Minibinder variants against Shewanella woodyi ZapC

The target is the cell division protein ZapC from Shewanella woodyi. The site combines its N-terminal segment, a strand whose backbone is available for pairing, a largely nonpolar helix surface and several polar loops.

Target sequence: MVEIMLLMPKKDWQWRYSDTYGVLSVSLGSEMEFLTPYKSKSLIPDALSELEFSVEHAKFYIDFIELLSKSLTISDAMKVQLALNGTAAHFLLKPQMPKSWFFDTSSMCVYSELGKVFQLKCRGAIAQVLVVETSIQASLVMLLSNELPLNDNKSLMQFECIKVMHDRLHPLKVSRAIAAA

Starting minibinder, 71 residues: MIIAMRLTPEMKAKLRKGKAEILKNPEKYSDPSKPLEFTLTNGETLKLYYKDGRIKISSDDVKPVFVLKPR

The two are predicted to dock like this:
């Protein structure tokens, strides 16, 4: 029998702000930590100190992995990475105002839900984004593509998050997204 | 078939072994193009290298955002 242990939340998981890397990290027990891309400027004050990986965070992580399995065809390792970053983004990023002015409007109505994948379009570039938080008219989305240039001086980088109105989300042609190569 | 970031007893043992080996000679494993490699029973390859005071973990389909803690 093959014993397969998916990375599951444990009591000793803890958020830390890593001064060495300048990003939020997750201590995954005695041997290992995971580095999110989120920097202190983007994080709520509580995330800048040691913070419990709570039961609420763990439930979100587990549920989000199941949602990712429905919306993406990706490896288990990538699911873990997206779920850890998604949990950080959902709970620990500072509230944002929508920044929809960067993005082309969509001619299609969308129903945004946690864990769904859409496209953003900006200045002729197209990128895939993952919904990590949604409200009635706007969603916080995480970039899955390697980069999306926003203007001459600014790009959204992979796993960074931006809040956009739902009328900027373009539906995919296929029912499930393929991970960006 | 690639299965990454499943923390099996085999993977944990190889990570501990690799950590000990790299800490003996950090400079030997400081070039990301020449990592310490392990092939797991499932055919997956783990790559470990030393950078920025940390041992970094990568595999064929996972970016090196998992790091081993120091002693």
């Amino acid at each position: 029998m093959v014993e397969i242990m998916l990375l599951m939340p444990k009591k000793d998981w803890q958020w830390r702000y890593s001064d060495t890397y300048g990003v939020l990290s997750v201590s995954l027990g005695s041997e290992m930590e995971f580095l999110t891309p989120y920097k202190s400027k983007s994080l709520i004050p509580d995330a800048l100190s040691e913070l419990e990986f709570s039961v609420e965070h763990a439930k979100f992580y587990i549920d989000f992995i199941e949602l990712l399995s429905k919306s993406l065809t990706i490896s288990d390792a990538m699911k873990v990475q997206l779920a850890l970053n998604g949990t950080a983004a959902h709970f620990l990023l500072k509230p944002q105002m929508p920044k929809s002015w960067f993005f082309d409007t969509s001619s299609m109505c969308v129903y945004s839900e946690l864990g769904k994948v859409f496209q953003l379009k900006c200045r002729g570039a197209i990128a895939q984004v993952l919904v990590v938080e949604t409200s009635i008219q706007a969603s916080l989305v995480m970039l899955l593509s390697n980069e999306l240039p926003l203007n001459d001086n600014k790009s959204l980088m992979q796993f960074e998050c931006i809040k956009v109105m739902h009328d900027r989300l373009h539906p995919l042609k296929v029912s499930r997204a393929i991970a960006a190569a | 078939m690639i299965i990454a970031m499943r923390l099996t007893p085999e993977m944990k043992a190889k990570l501990r072994k690799g950590k000990a080996e790299i800490l003996k000679n950090p400079e030997k494993y400081s070039d990301p193009s020449k990592p310490l490699e392990f092939t797991l029973t499932n055919g997956e390859t783990l790559k470990l290298y030393y950078k920025d005071g940390r041992i970094k973990i990568s595999s064929d389909d996972v970016k090196p955002v998992f790091v081993l803690k120091p002693r």

All structures and outcomes here come from computation, and none from measurement. Each variant is made from the running best, which is initially the starting design.

The first variant has isoleucine in place of Val67, in the binder's fourth strand. Following this replacement, the target is predicted to be bound about as well as before. Neither design settles into a reliable pose, so there are no contacts to compare, and Val67 stays.

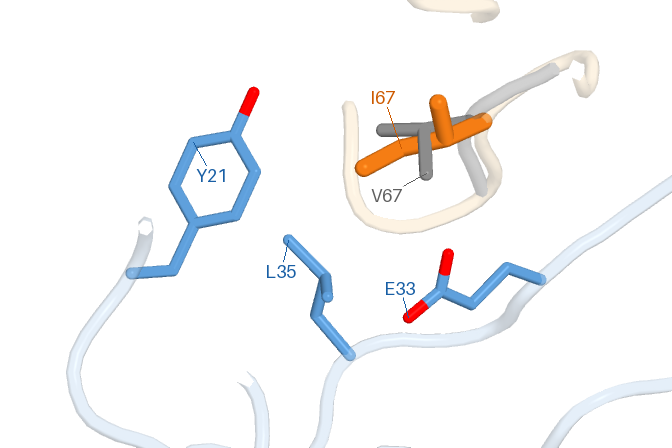
Isoleucine (orange) in place of Val67 (gray), with target Tyr21, Glu33 and Leu35 (blue). Here and below, any dashes link polar atoms that lie close in one sampled model; a bond that most other predictions lack is treated as absent in the text.

Arginine in place of Met5, in the binder's N-terminal loop, shifts predicted binding slightly for the better. The binder now has a credible pose, with Arg5 resting against target Ile4, although that contact hardly explains a preference for arginine. This variant becomes the running best.

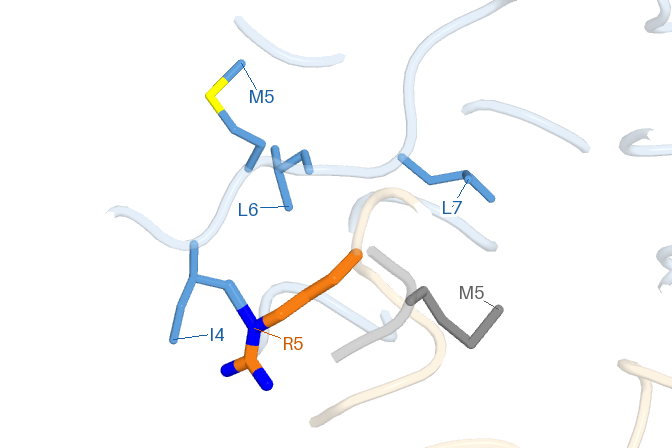
Arginine in place of binder Met5, with the old binder laid onto the new pose beside target Ile4, Met5, Leu6 and Leu7.

Asparagine in place of Arg16, in the binder's first helix, is expected to weaken binding. The arginine lies against target Glu31 and forms a salt bridge with it, whereas the variant has no dependable pose. A short, neutral side chain probably cannot substitute for that charge pair, and Arg16 stays.

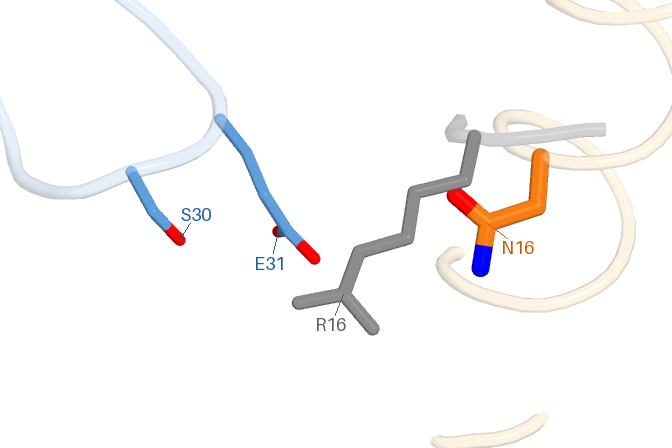
Asparagine in place of binder Arg16, with target Ser30 and Glu31.

With glycine in place of Ala4, aspartate in place of Arg6 and asparagine in place of Val65, all in loops, the binder is predicted to outperform the running best. Gly4 keeps the backbone hydrogen bond to target Leu7 but gives up alanine's packing on target Asp76 and Ala77. Position 6 trades packing and a backbone bond with target Met5 for a salt bridge to target Lys10. Asn65, like valine, touches target Phe34 and pairs with the backbone of Leu35.

Elsewhere, binder Ile3, Lys63 and Phe66 gain contacts with target Ala77, Asn146 and Leu84 respectively, while binder Val62 leaves target Gln81. Reversing the charge near Lys10 plausibly helps, but no single replacement can be credited. All three are carried forward.

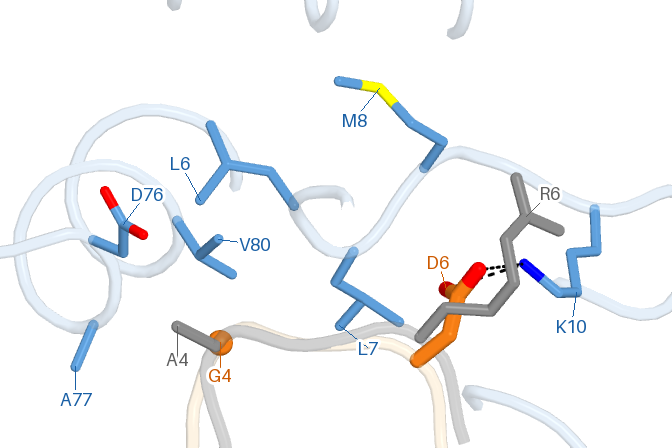
Glycine in place of Ala4 and aspartate in place of Arg6, with target residues including Leu7, Lys10, Asp76 and Ala77.

Should the binder take alanine in place of Ile3, glutamate in place of Lys51 and isoleucine in place of Val62, the target is predicted to be held more weakly. Ala3 only grazes target Ala77, which Ile3 packs against. Ile62 keeps valine's contacts with target Ala77 and Met78 and adds Gln81, while position 51, in the second strand, has no lasting contact either way. Binder Lys63 loses its bond to target Asn146. New packing elsewhere apparently fails to offset the losses, and the set is dropped.

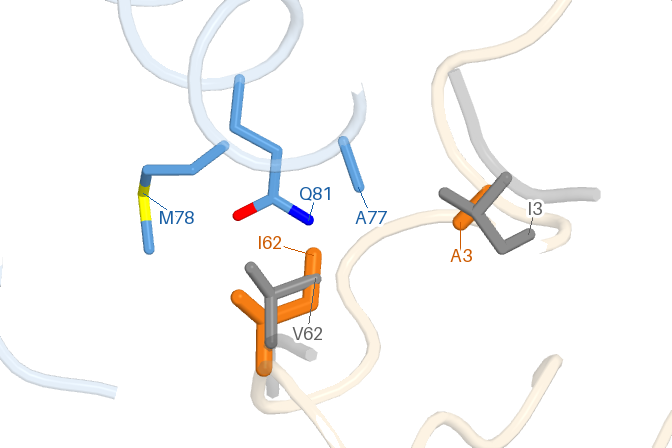
Isoleucine in place of Val62 and alanine in place of Ile3, with target Ala77, Met78 and Gln81.

Assuming the binder acquires alanine in place of Pro35 and aspartate in place of Arg71, the modelled complex is more stable. Neither new loop residue makes a steady contact, and the old Arg71 only brushes target Ser30. Binder Val62 regains target Gln81, but the contacts offer little explanation beyond that. Both replacements are kept.

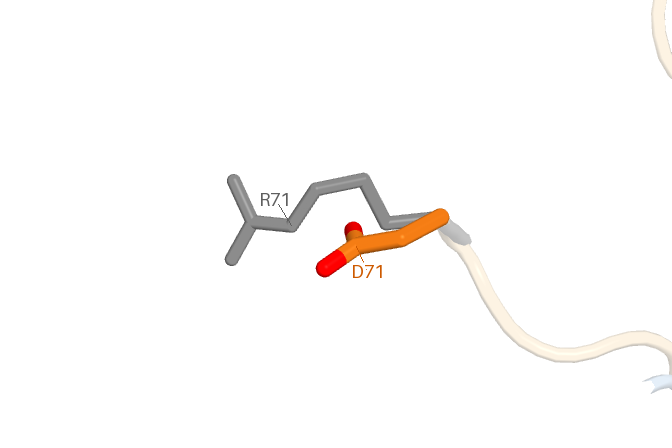
Aspartate in place of Arg71, with no target residue near enough to draw.

Following the introduction of serine in place of Thr41, the target is predicted to be bound less well than by the running best. Neither residue engages the target from this loop. Binder Asp61 gains a hydrogen bond to target Ser75, and binder Lys69 loses packing on target Glu33, so any effect of the missing methyl group is presumably indirect. Thr41 stays.

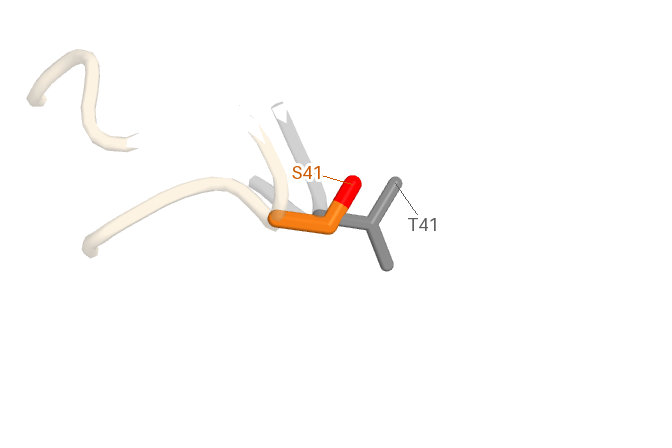
Serine in place of Thr41, with no target residue near enough to draw.

Tyrosine in place of Asp6 and arginine in place of Lys69, when put into the running best, shift predicted binding sharply for the worse. Asp6 bonds to the backbone of target Met8 and pairs with target Lys10. Lys69, in the binder's C-terminal loop, nestles against target Ser27, Glu31, Met32 and Glu33, with hydrogen bonds to Ser27 and the backbones of Gly29 and Glu31. The variant has no reliable pose and is dropped. The lost negative charge could be responsible, as could a bulkier positive group near target Arg16.

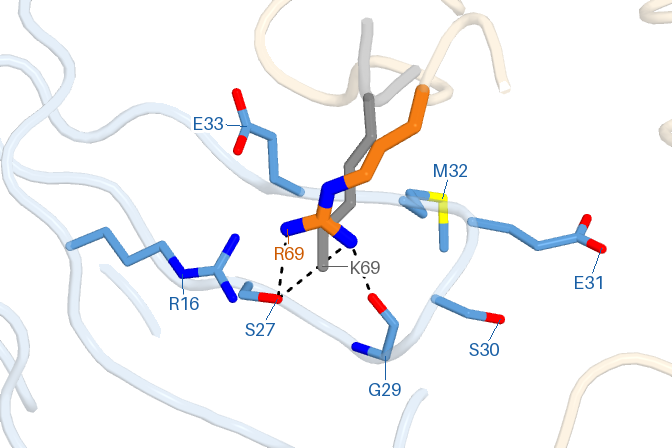
Arginine in place of Lys69, with target residues including Arg16, Ser27, Gly29 and Glu31.

The expectation for threonine in place of Lys63 is weaker binding. From its loop, the lysine hydrogen-bonds to target Asn146 and Gln158, while threonine merely skims target Gln81 and seems too short to reach that pair. Binder Arg54 and Val62 also lose packing, although binder Asn65 gains bonds to target Gln81. Lys63 stays.

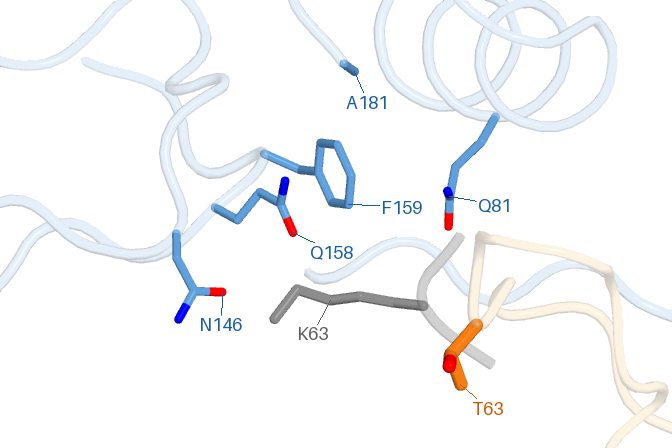
Threonine in place of Lys63, with target residues including Gln81, Asn146 and Gln158.

With leucine in place of Arg54, in the third strand, the binder is computed to outperform the running best. Arginine lies against target Tyr21 and Leu35, and leucine against Tyr21 alone. A compact nonpolar side chain may suit this hydrophobic patch better than a charged one, even though it touches less of it. Leu54 is carried forward.

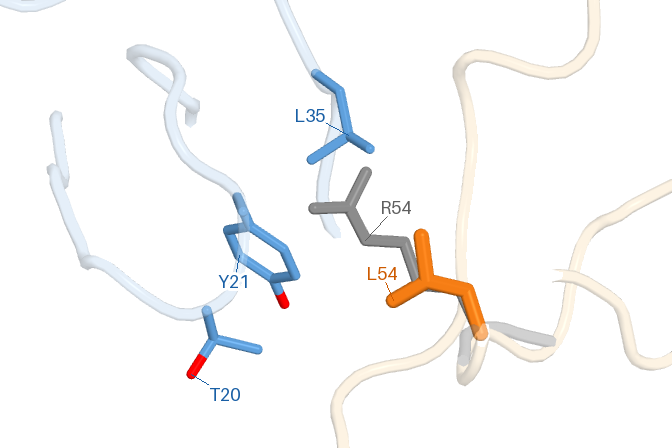
Leucine in place of Arg54, with target Thr20, Tyr21 and Leu35.

Should glutamate be adopted in place of Asp60, the target is predicted to be held about equally tightly. The aspartate scarcely reaches target Ala181, and glutamate keeps the same charge without a steady contact. Changes elsewhere, including a new salt bridge from binder Arg5 to target Asp76, bring no clear net benefit. Asp60 stays.

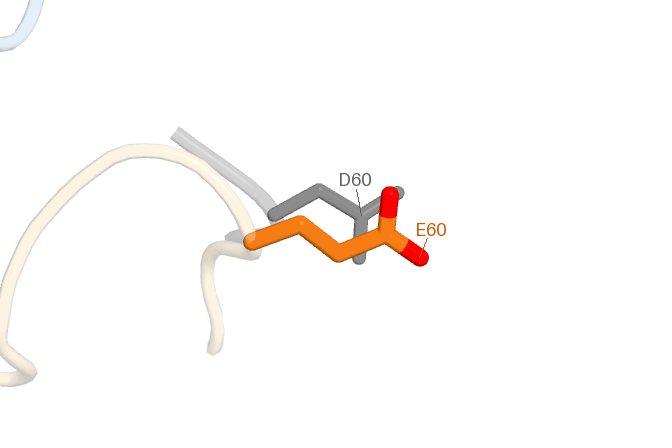
Glutamate in place of Asp60, with no target residue near enough to draw.

Assuming the binder acquires asparagine in place of Arg16, methionine in place of Asn65 and tyrosine in place of Lys69, the modelled complex is far less stable. At binder position 16, the salt bridge with target Glu31 becomes a hydrogen bond. Met65 keeps the backbone pairing with target Leu35 but loses Phe34. Tyr69 bonds to target Arg16 and Ser27 and keeps the Glu31 backbone pairing, but lacks lysine's bond to Gly29. The lost salt bridge fits the earlier result for Asn16 alone, though the other replacements may contribute. None is kept.

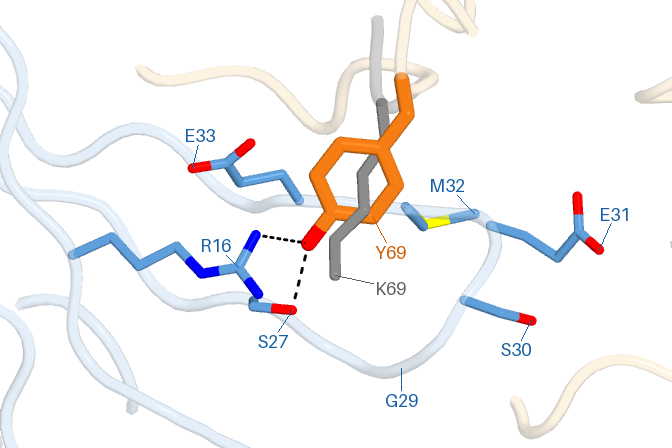
Tyrosine in place of Lys69, with target residues including Arg16, Ser27, Gly29 and Glu31.

Following a change to aspartate in place of Asn65 and glutamine in place of Phe66, predicted binding is far worse than for the running best. Phe66, in the fourth strand, sits among target Leu28, Met32, Phe34, Val80 and Leu84, of which glutamine retains only Met32. Asp65 keeps asparagine's contacts and adds a hydrogen bond to target Gln81, but brings a charge beside the Phe34 ring. This variant alone cannot separate the two effects, and both replacements are dropped.

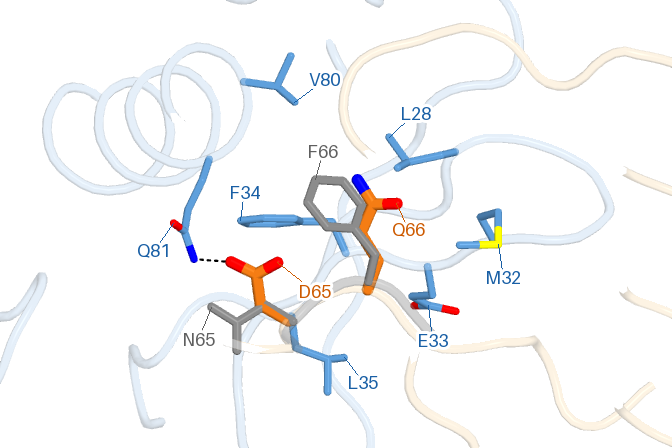
Glutamine in place of Phe66 and aspartate in place of Asn65, with target residues including Met32, Phe34, Val80 and Gln81.

Methionine in place of Leu7, in the binder's N-terminal loop, shifts predicted binding unfavorably. It keeps leucine's contact with target Met32 and extends to Glu31. Binder Lys19 gains a salt bridge to that glutamate as binder Lys12 leaves it, and binder Lys63 loses its bond to target Gln158. These mixed changes give no clear cause, and Leu7 stays.

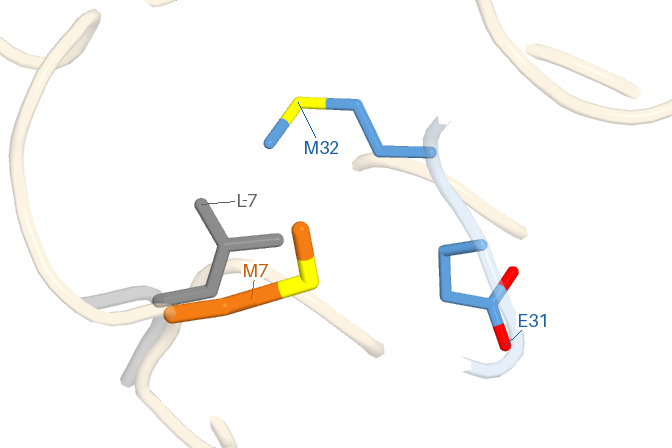
Methionine in place of binder Leu7, with target Glu31 and Met32.

Threonine in place of Lys63, now in the binder carrying Leu54, is expected to weaken binding. The hydrogen bonds to target Asn146 and Gln158 disappear again, and threonine finds no steady partner. The repeat supports the inference that this position needs a long polar side chain, and Lys63 remains.

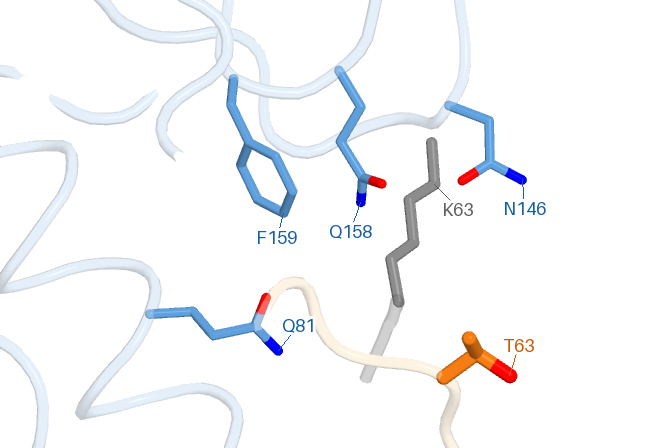
Threonine in place of Lys63, with target Gln81, Asn146, Gln158 and Phe159.

With leucine in place of Gly4, the binder is predicted to underperform the running best. Leucine preserves the backbone bond to target Leu7 and adds packing on target Asp76, Ala77 and Val80. However, binder Asp61 and Val62 lose contact with target Ser75 and Met78 respectively, suggesting that the added bulk unsettles another loop on the same helix. Gly4 stays.

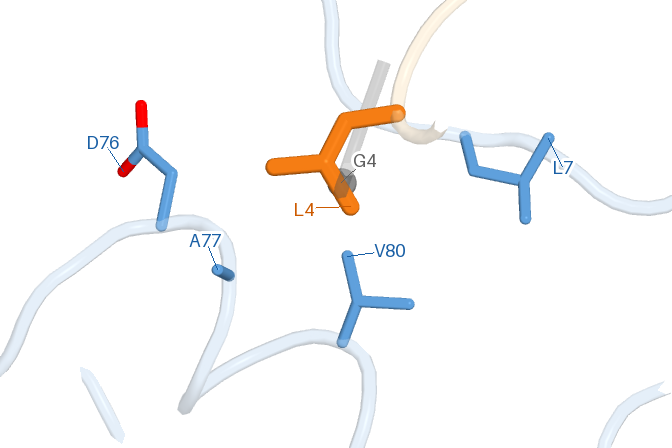
Leucine in place of Gly4, with target Leu7, Asp76, Ala77 and Val80.

Should glutamine alone be adopted in place of Phe66, the target is predicted to be held about as tightly as before. The ring's broad hydrophobic contact again shrinks to target Met32. Binder Leu7 and Leu15 gain packing on target Glu31 and Met32 respectively, but this hardly explains the tolerance. The result suggests that the earlier pair's large loss comes from Asp65, alone or combined with Gln66. The running best keeps Phe66.

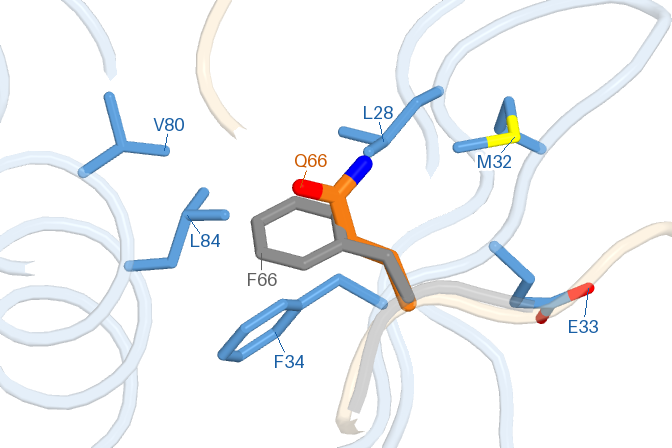
Glutamine in place of Phe66, with target residues including Leu28, Met32, Phe34, Val80 and Leu84.

Assuming the binder acquires tryptophan in place of Asp6, lysine in place of Asp60 and tryptophan in place of Pro70, the modelled complex is less stable. Trp6 lies on target Met32, giving up aspartate's bonds to target Met5, Met8 and Lys10, and binder Gly4 loses its backbone bond to target Leu7. Positions 60 and 70 go from marginal contacts to none that persist. A disrupted hold on the target's N-terminal segment is a plausible cause, though it is not isolated. The set is dropped.

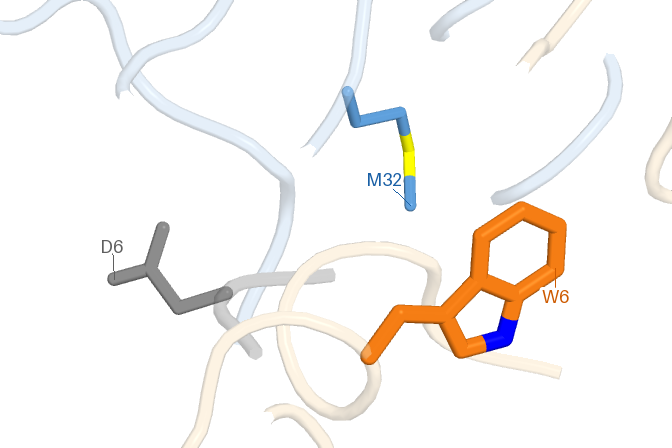
Tryptophan in place of Asp6, with the old binder laid onto the new pose beside target Met32.

The overall best is the variant that introduces Leu54, which also carries Gly4, Arg5, Asp6, Ala35, Asn65 and Asp71. It is predicted to bind far better than the starting design, with moderate confidence in the modelled interface.

Final sequence: MIIGRDLTPEMKAKLRKGKAEILKNPEKYSDPSKALEFTLTNGETLKLYYKDGLIKISSDDVKPNFVLKPD

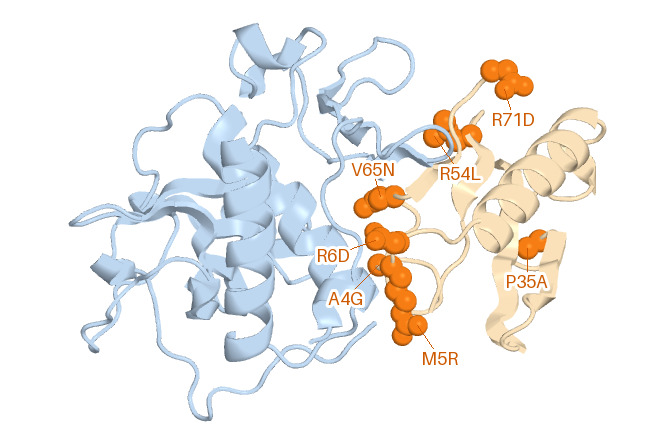
The whole final complex, with the target pale blue, the binder pale orange and side chains that differ from the start as orange spheres.

The predictions favor a binder whose positions 65, 67 and 69 pair with the backbone of target Leu35, Glu33 and Glu31, while a small Gly4 and an acidic Asp6 hold the target's N-terminal segment. Single replacements support arginine at 16 for target Glu31, lysine at 63 for target Asn146 and Gln158, and leucine at 54 for target Tyr21. Binder Ile3, Val62 and Phe66 supply nonpolar packing on the target helix, although position 66 tolerates glutamine. Support for Asp6, a neutral Asn65 and Lys69 comes only from combined replacements.

The predictions disfavor short side chains at binder positions 16 and 63, a bulky one at 4, methionine at 7 and serine at 41. Less certainly, they disfavor aromatics at 6 and a negative charge at 65. Extra contacts alone are a poor guide, since several variants add packing and are still predicted to bind more weakly.